Recognition of an acylphosphatase by a nanobody

The starting design is a 116-residue nanobody that lies across a helix and the neighbouring strand of its target, an acylphosphatase from Gammaproteobacteria. All structures here are computed, and the outcomes are predictions drawn from their interfaces, not measurements.

Target sequence: MKVCGLRVVGCVQGVGFRLATQDKARALGVLGWVRNLADGSVEVRARGPSQSVDQLIAWLWQGPPTAKVHAVQETDSAGDDYSGREAFVIR

Starting nanobody: QLQLVESGGGLVQAGGSLRLSCTASGSIKRGGWFRQGPGKEREFVAYIRVDSGFTYYADSVKGRFTISRDNAKNTLYLQMNSLKSEDTAVYYCAANDRANIEFTVWGKGTRVTVSS

Modelled complex:
Amino acid sequence: MKVCGLRVVGCVQGVGFRLATQDKARALGVLGWVRNLADGSVEVRARGPSQSVDQLIAWLWQGPPTAKVHAVQETDSAGDDYSGREAFVIR
Amino acid sequence: QLQLVESGGGLVQAGGSLRLSCTASGSIKRGGWFRQGPGKEREFVAYIRVDSGFTYYADSVKGRFTISRDNAKNTLYLQMNSLKSEDTAVYYCAANDRANIEFTVWGKGTRVTVSS
């Protein structure tokens, strides 16, 4: 099992990024959440099998067709709680 | 500081093949290829985890492009087959030498032109 926090930087809000991330994560069996941040980036928290989380991370570099991803950064995920959700959700 | 030098770009006819190389000045953990076409923003092409060999490709190149590495030479490769005019771009190598996910080092790029 792998747990990580991620920030996606670029032209990534208002382009269907959160919905596309939810769809991809659910298809991979990855738990967690995605939300927009005030600075224009997208925040992702992911928990799941290492191969599935790696696939999600690699996909984030592409994003949905209308997104322009400039960077995918690792962030601190300390204190995050996934225990109350058995799926990947927005926000 | 880690440095990356791309090579292998050039002019090629549609349907043709080309192999790009990216030589790093030290060992790398994650590698990638990106490209920027005329009038477009830079876009993702291919990703590799050097330790596991895990790879991932943009939908537009899947089945035609292959990323690989030679760890002894600190070199990444991008084999490009069945080239199309829309593959015309400057291709950039990106990498990091740490356990994190972010690409911290970028090459200067190598130009690929696909003529019809």

Residues are numbered sequentially along each chain, not by an antibody scheme. Binder F34, F44 and F103 gather around target W61, while binder Y47, F54 and Y56 cover the same helix around A58. Binder R49 forms a salt bridge with target D54. The long CDR3 loop meets the target strand from V72 to E74, and binder E41 reaches target K68 and H70. Each variant is built on the current lead, initially this design, and compared with it.

F103T replaces a CDR3 phenylalanine that rests on target W61 with a small, branched residue. The variant's predicted engagement with the target intensifies greatly, and it becomes the current lead. T103 has no lasting contact, but the nanobody shifts. Binder K29 and R30 form salt bridges with target E74, and R30 takes over from binder I101 against target I57. Binder F54 leaves target D54, and binder D59 loses its hydrogen bond to target Q62. The bulky ring may have been holding the nanobody away from a better seat.

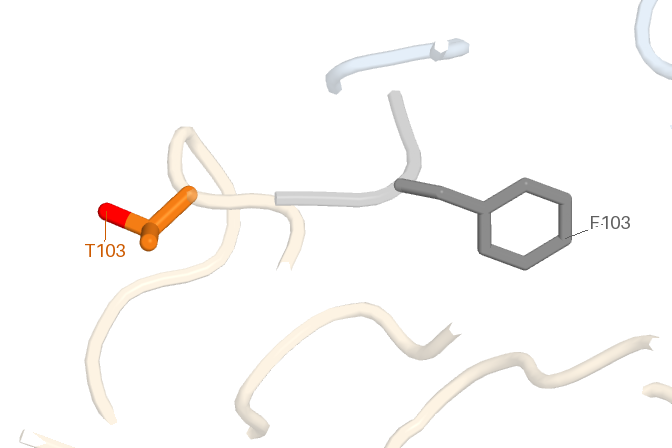
F103T, with the old binder laid onto the new pose and no target residue near enough to draw; close-ups show the old side chain in gray, the new in orange and target residues in blue. Throughout, dashed lines are the polar contacts of just the one model drawn; some don't hold up in repeat predictions, and the text doesn't count them.

N96W puts tryptophan at the base of CDR3, where asparagine hydrogen-bonds to the backbone of target V72. The variant is predicted to be strongly affinity-lowering. No reliable pose emerges, so its contacts are unknown. The indole probably neither fits the space nor reproduces the amide's bond.

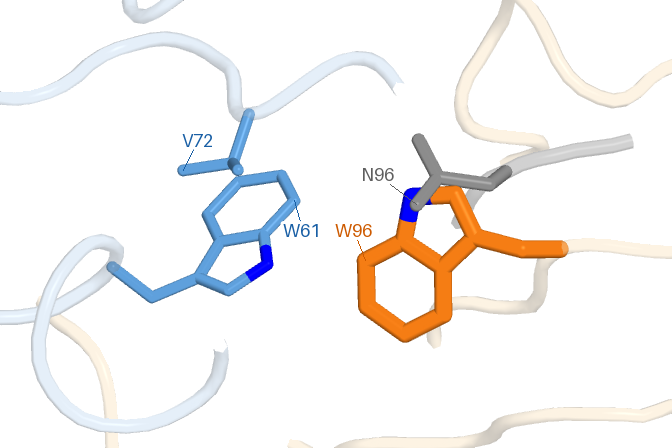
N96W with target W61 and V72.

G32Q adds a long polar side chain at the end of CDR1, where glycine only grazes target W61. The computed effect on binding is highly detrimental. Q32 lies against W61, but the hydrogen bonds from binder N96 to target V72 and from binder I101 to target E74 disappear. The added bulk seems to ease CDR3 off the strand, so a local gain in contact costs more elsewhere.

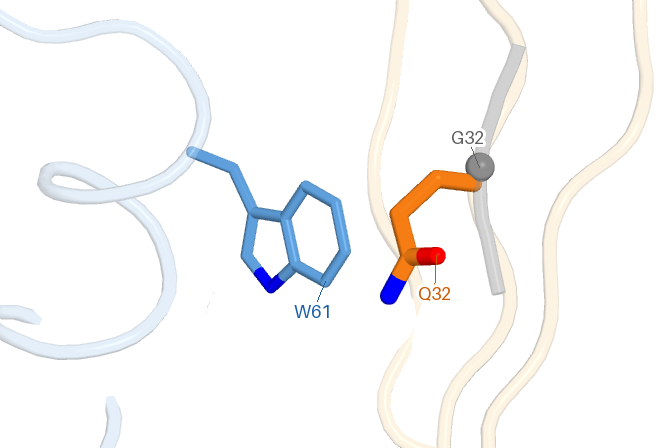
G32Q with target W61.

G31I gives the preceding glycine, also at the fringe of target W61, a branched hydrophobic side chain. Predicted affinity shows a steep decline from the current lead. The nanobody cannot be placed with confidence, perhaps because isoleucine crowds the interface or distorts CDR1.

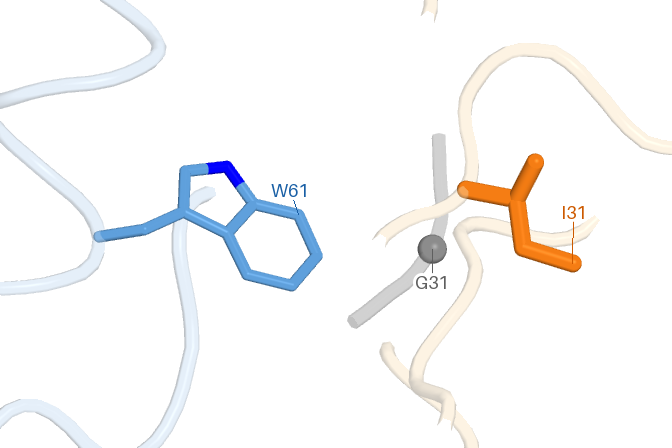
G31I with target W61.

E102V removes the charge from a CDR3 residue that has a backbone hydrogen bond with target Q73. The variant is expected to bind more weakly than the current lead. V102 merely brushes target Q73 and E74, and the bond is gone. A side chain influences where its backbone lies, and the branched valine may hold this segment less suitably.

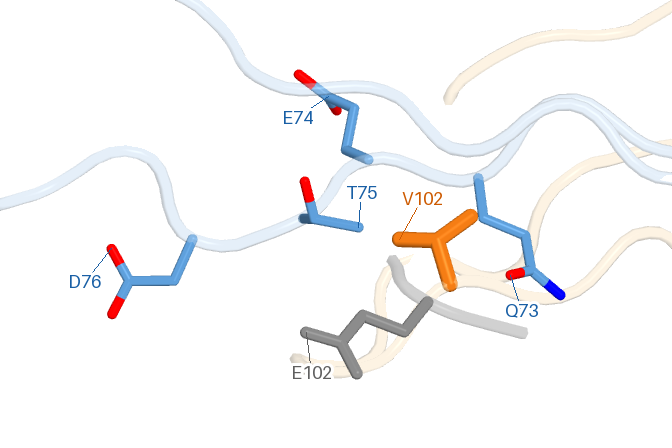
E102V with target Q73, E74, T75 and D76.

I101H alters the adjacent CDR3 residue, which leans on target E74 and pairs with it through a main-chain hydrogen bond. With I101H in place, modelled binding stays about level, and the mutation is not kept. Histidine preserves both interactions, and binder W106 gains a hydrogen bond to target H70. A contact made partly by backbone atoms can plausibly accept quite different side chains, provided the backbone stays put.

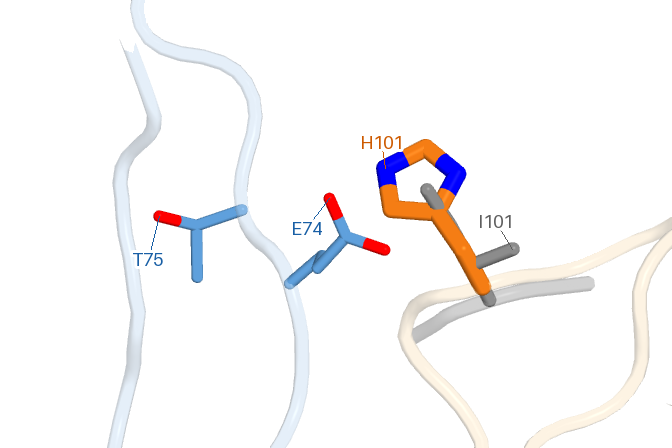
I101H with target E74 and T75.

G31S places a small polar residue at the CDR1 glycine that skims target W61. Predicted engagement remains about steady, and the current lead is unchanged. S31 makes equally faint contact with W61, while binder T104 gains a hydrogen bond to target Q73 without evident benefit. Together with G31I, this suggests room for a small side chain but not a bulky one.

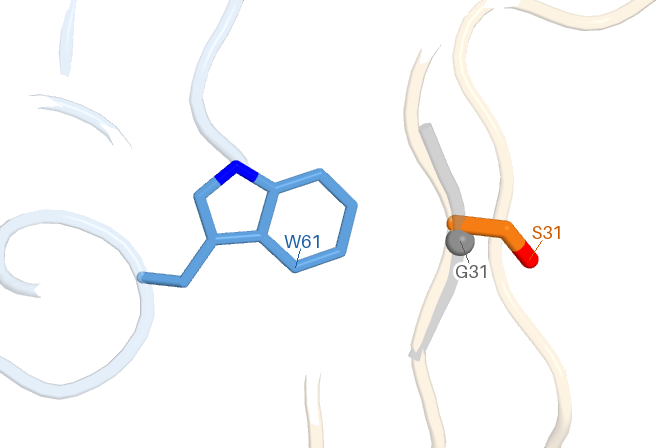
G31S with target W61.

Y47V shortens the tyrosine at the start of CDR2, which lies on target A58 and W61. The variant is predicted to be sharply affinity-lowering. It adopts no dependable pose. Alanine leaves a low spot on a helix surface that a broad ring can cover, and valine is probably too short to span both that spot and the tryptophan.

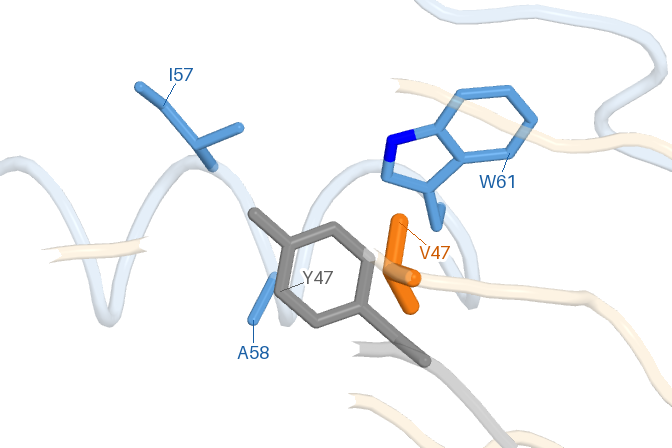
Y47V with target I57, A58 and W61.

R49K/F54T changes both flanks of CDR2. Binder R49 pairs with target D54 near the like charge of target K2, and binder F54 covers target Q55 and A58. The predicted effect on binding is very unfavorable. K49 keeps the salt bridge and presses against D54, still near K2, whereas T54 has no stable contact. Loss of the ring from the helix is the likelier cause, though the mutations are not tested separately.

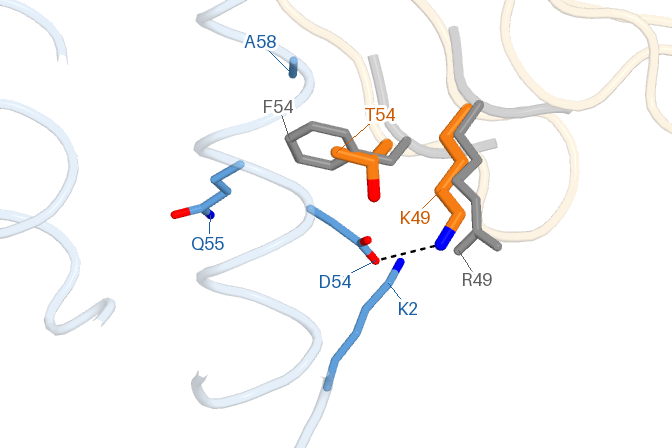
R49K/F54T with target K2, D54, Q55 and A58.

Y47E substitutes an acid for the binder tyrosine over target A58 and W61. Computed affinity drops far below that of the current lead. The nanobody takes a different pose, in which E47 touches W61 but not A58. A carboxylate is costly to remove from water and probably suits this nonpolar patch poorly.

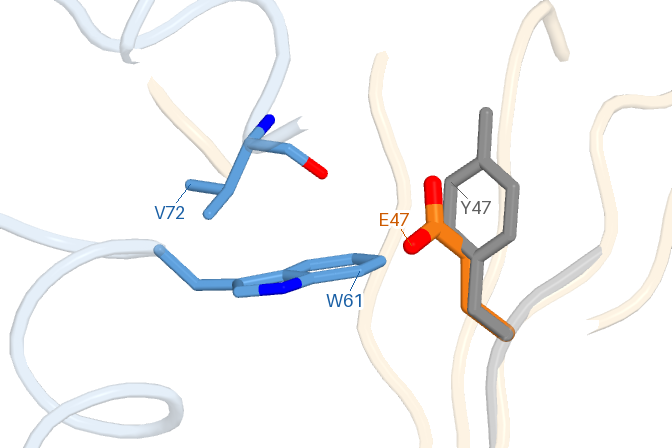
Y47E with target W61 and V72, the old binder laid onto the new pose.

Y47R puts a long, positively charged side chain in place of the same ring on target A58 and W61. The variant is expected to bind much more weakly than the current lead, and its placement is uncertain. Since valine, glutamate and arginine all fare badly, the site appears to need a broad, uncharged side chain.

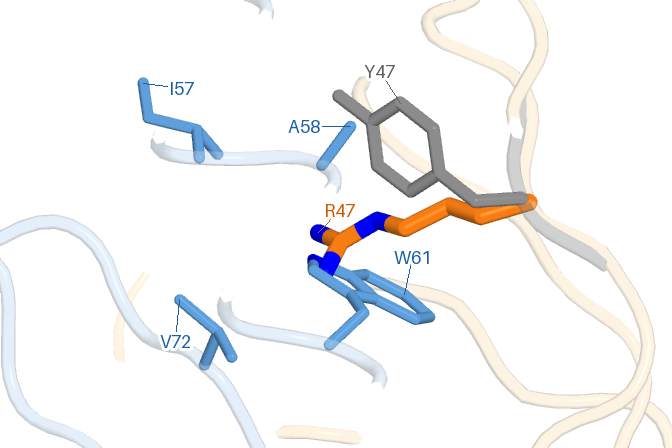
Y47R with target I57, A58, W61 and V72, the variant laid onto the earlier design's pose.

G32S introduces serine at a binder glycine in glancing contact with target W61. With G32S in place, predicted binding falls steeply, and no convincing pose is found. Position 32 thus tolerates neither serine nor glutamine. It may need the empty space or the backbone freedom that glycine provides.

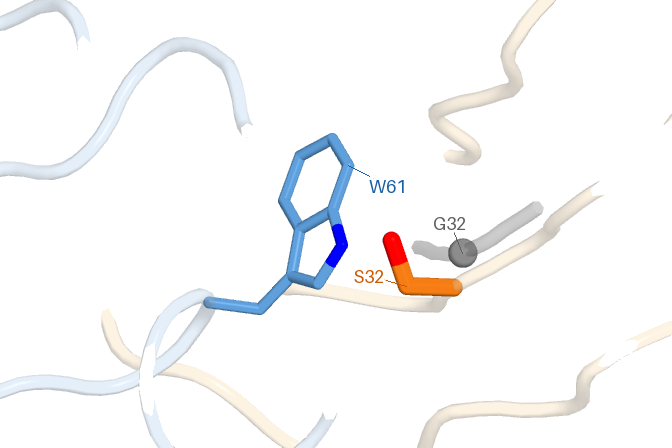
G32S with target W61.

R30V removes a CDR1 arginine that rests on target I57 and forms a salt bridge with target E74, close to the positive charge of target K2. Predicted engagement strengthens, and the variant becomes the current lead. V30 scarcely reaches target W61 and E74. Binder R49 now pairs with E74, binder R42 hydrogen-bonds to the backbone of target V69, and binder F54 trades target A58 for D54. The main-chain bond between binder I101 and target E74 is lost. Relief of repulsion near K2 may contribute, with R49 making up for the missing salt bridge.

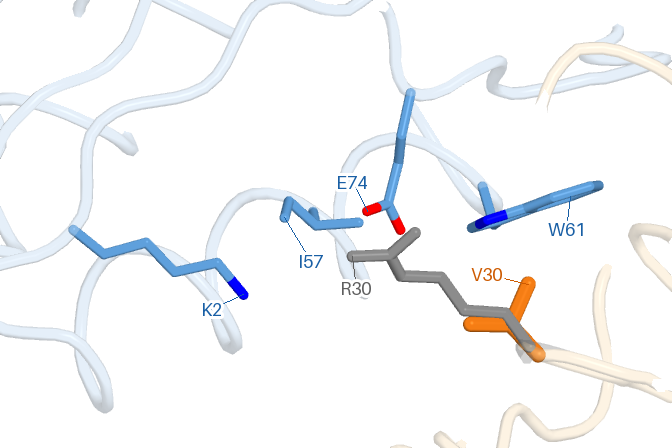
R30V with target K2, I57, W61 and E74.

N96S shortens the CDR3 asparagine, which now lies against target W61 as well as bonding to the backbone of target V72. The variant is computed to be strongly affinity-lowering. S96 loses the bond and hardly meets W61. Serine can form hydrogen bonds, but apparently lacks the reach needed here.

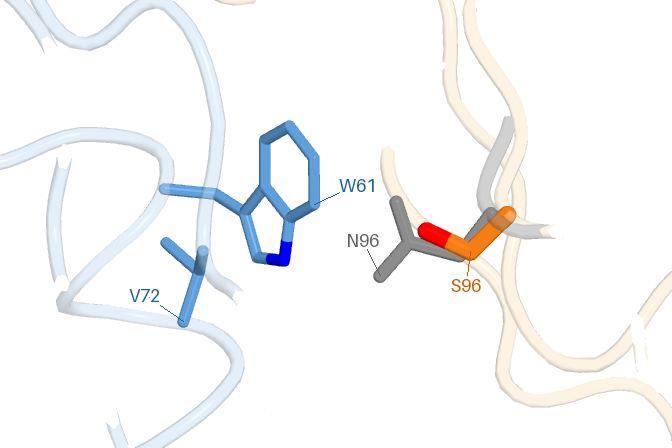
N96S with target W61 and V72.

N96M exchanges that amide, with its contacts to target W61 and V72, for a flexible nonpolar chain. The modelled effect on binding is severely detrimental. M96 only skims target V72, Q73 and E74. Hydrogen bonds from binder R42 to target V69 and from binder W106 to target H70 also vanish. The tryptophan, serine and methionine results together suggest that asparagine's length and polarity both help to hold the nanobody along the strand.

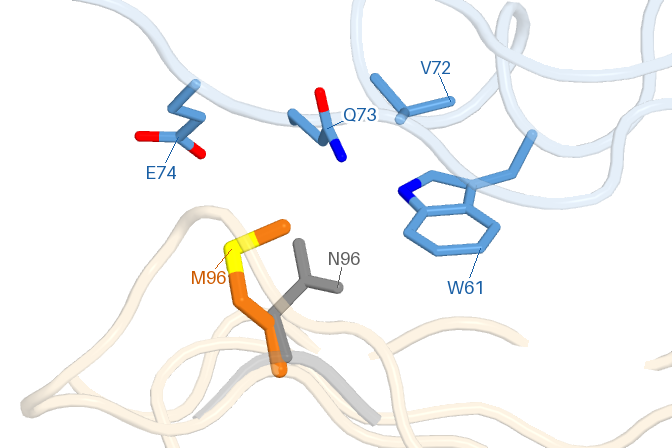
N96M with target W61, V72, Q73 and E74.

D97S/N100R removes a negative charge from CDR3 and adds a positive one, at positions with no persistent target contact. Predicted affinity improves, and the variant becomes the current lead. Neither new residue holds the target, but binder E102 now lies against target Q73 and hydrogen-bonds to the backbone of target E74, despite approaching its like charge. A change in loop shape or a better charge match to this acidic stretch could be responsible. Neither mutation can be credited alone.

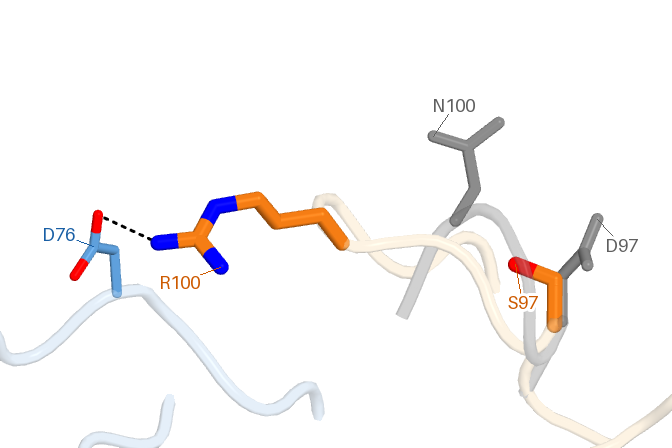
D97S/N100R with target D76, the old binder laid onto the new pose.

R100K swaps the new CDR3 arginine, which has no steady partner on the target, for lysine. The variant is expected to bind on a par with the current lead and is not carried forward. K100 likewise makes no lasting contact, so the particular shape of arginine seems unimportant here.

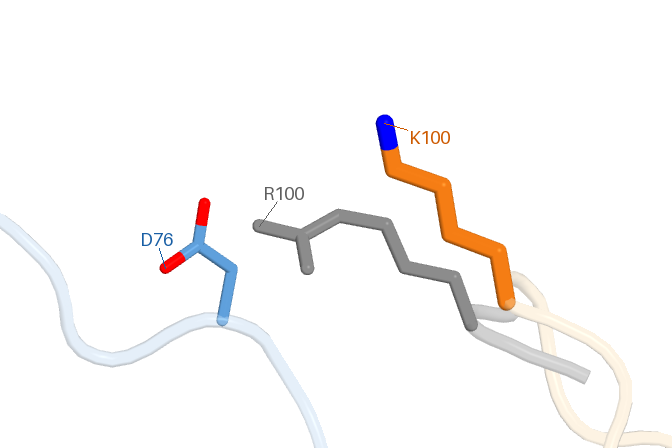
R100K with target D76.

F54M/Y56Q replaces aromatic residues in and just beyond CDR2. Binder F54 sits on target D54 and Q55, while binder Y56 covers target A58 and W59 and hydrogen-bonds to target Q62. With both mutations in place, predicted binding falls. M54 keeps the same partners, Q56 retains A58 and the bond to Q62, and binder R49 gains packing against D54, but the contact with W59 is lost. That loss, or the exchange of rigid rings for flexible chains, may explain the decline, though the share of each mutation is unknown.

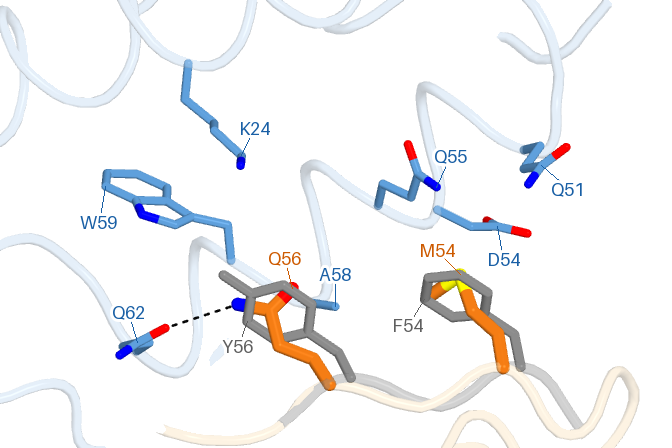
F54M/Y56Q with target residues including D54, Q55, A58, W59 and Q62.

The best design overall is R30V/D97S/N100R/F103T. It is predicted to bind far better than the starting nanobody, and its interface is modelled with confidence.

Final nanobody: QLQLVESGGGLVQAGGSLRLSCTASGSIKVGGWFRQGPGKEREFVAYIRVDSGFTYYADSVKGRFTISRDNAKNTLYLQMNSLKSEDTAVYYCAANSRARIETTVWGKGTRVTVSS

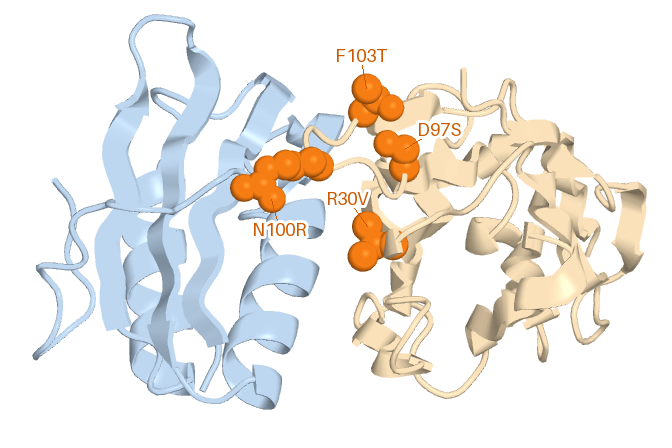
The final complex, with the target in pale blue, the binder in pale orange and the side chains that differ from the start as orange spheres.

The predictions favor a binder that covers the target helix with aromatic side chains. Binder F34, F44 and Y47 surround target W61, and binder Y47, F54 and Y56 spread over target D54, Q55, A58 and W59. Tyrosine is preferred at binder position 47 over short or charged residues, and the rings at 54 and 56 appear worth keeping, on the evidence of paired mutations only. Extra bulk near target W61 is best avoided: the binder fares better with threonine than phenylalanine at 103, with glycine at 32, and with glycine or serine at 31.

Along the target strand, the predictions favor well-placed hydrogen bonds. Binder N96, bonded to the backbone of target V72, accepts none of the replacements tried. Binder R42, W106, T104 and E102 extend the pattern to target V69, H70, Q73 and E74 respectively. Valine is disfavored at binder 102, whereas 101 takes isoleucine or histidine.

At the rim, the favored design pairs binder K29 with target E74, binder R49 with target D54 and E74, and binder E41 with target K68. It carries serine at 97 together with a basic residue at 100, although neither holds the target directly. At binder position 30, the predictions prefer a neutral valine to an arginine that brings more positive charge close to target K2.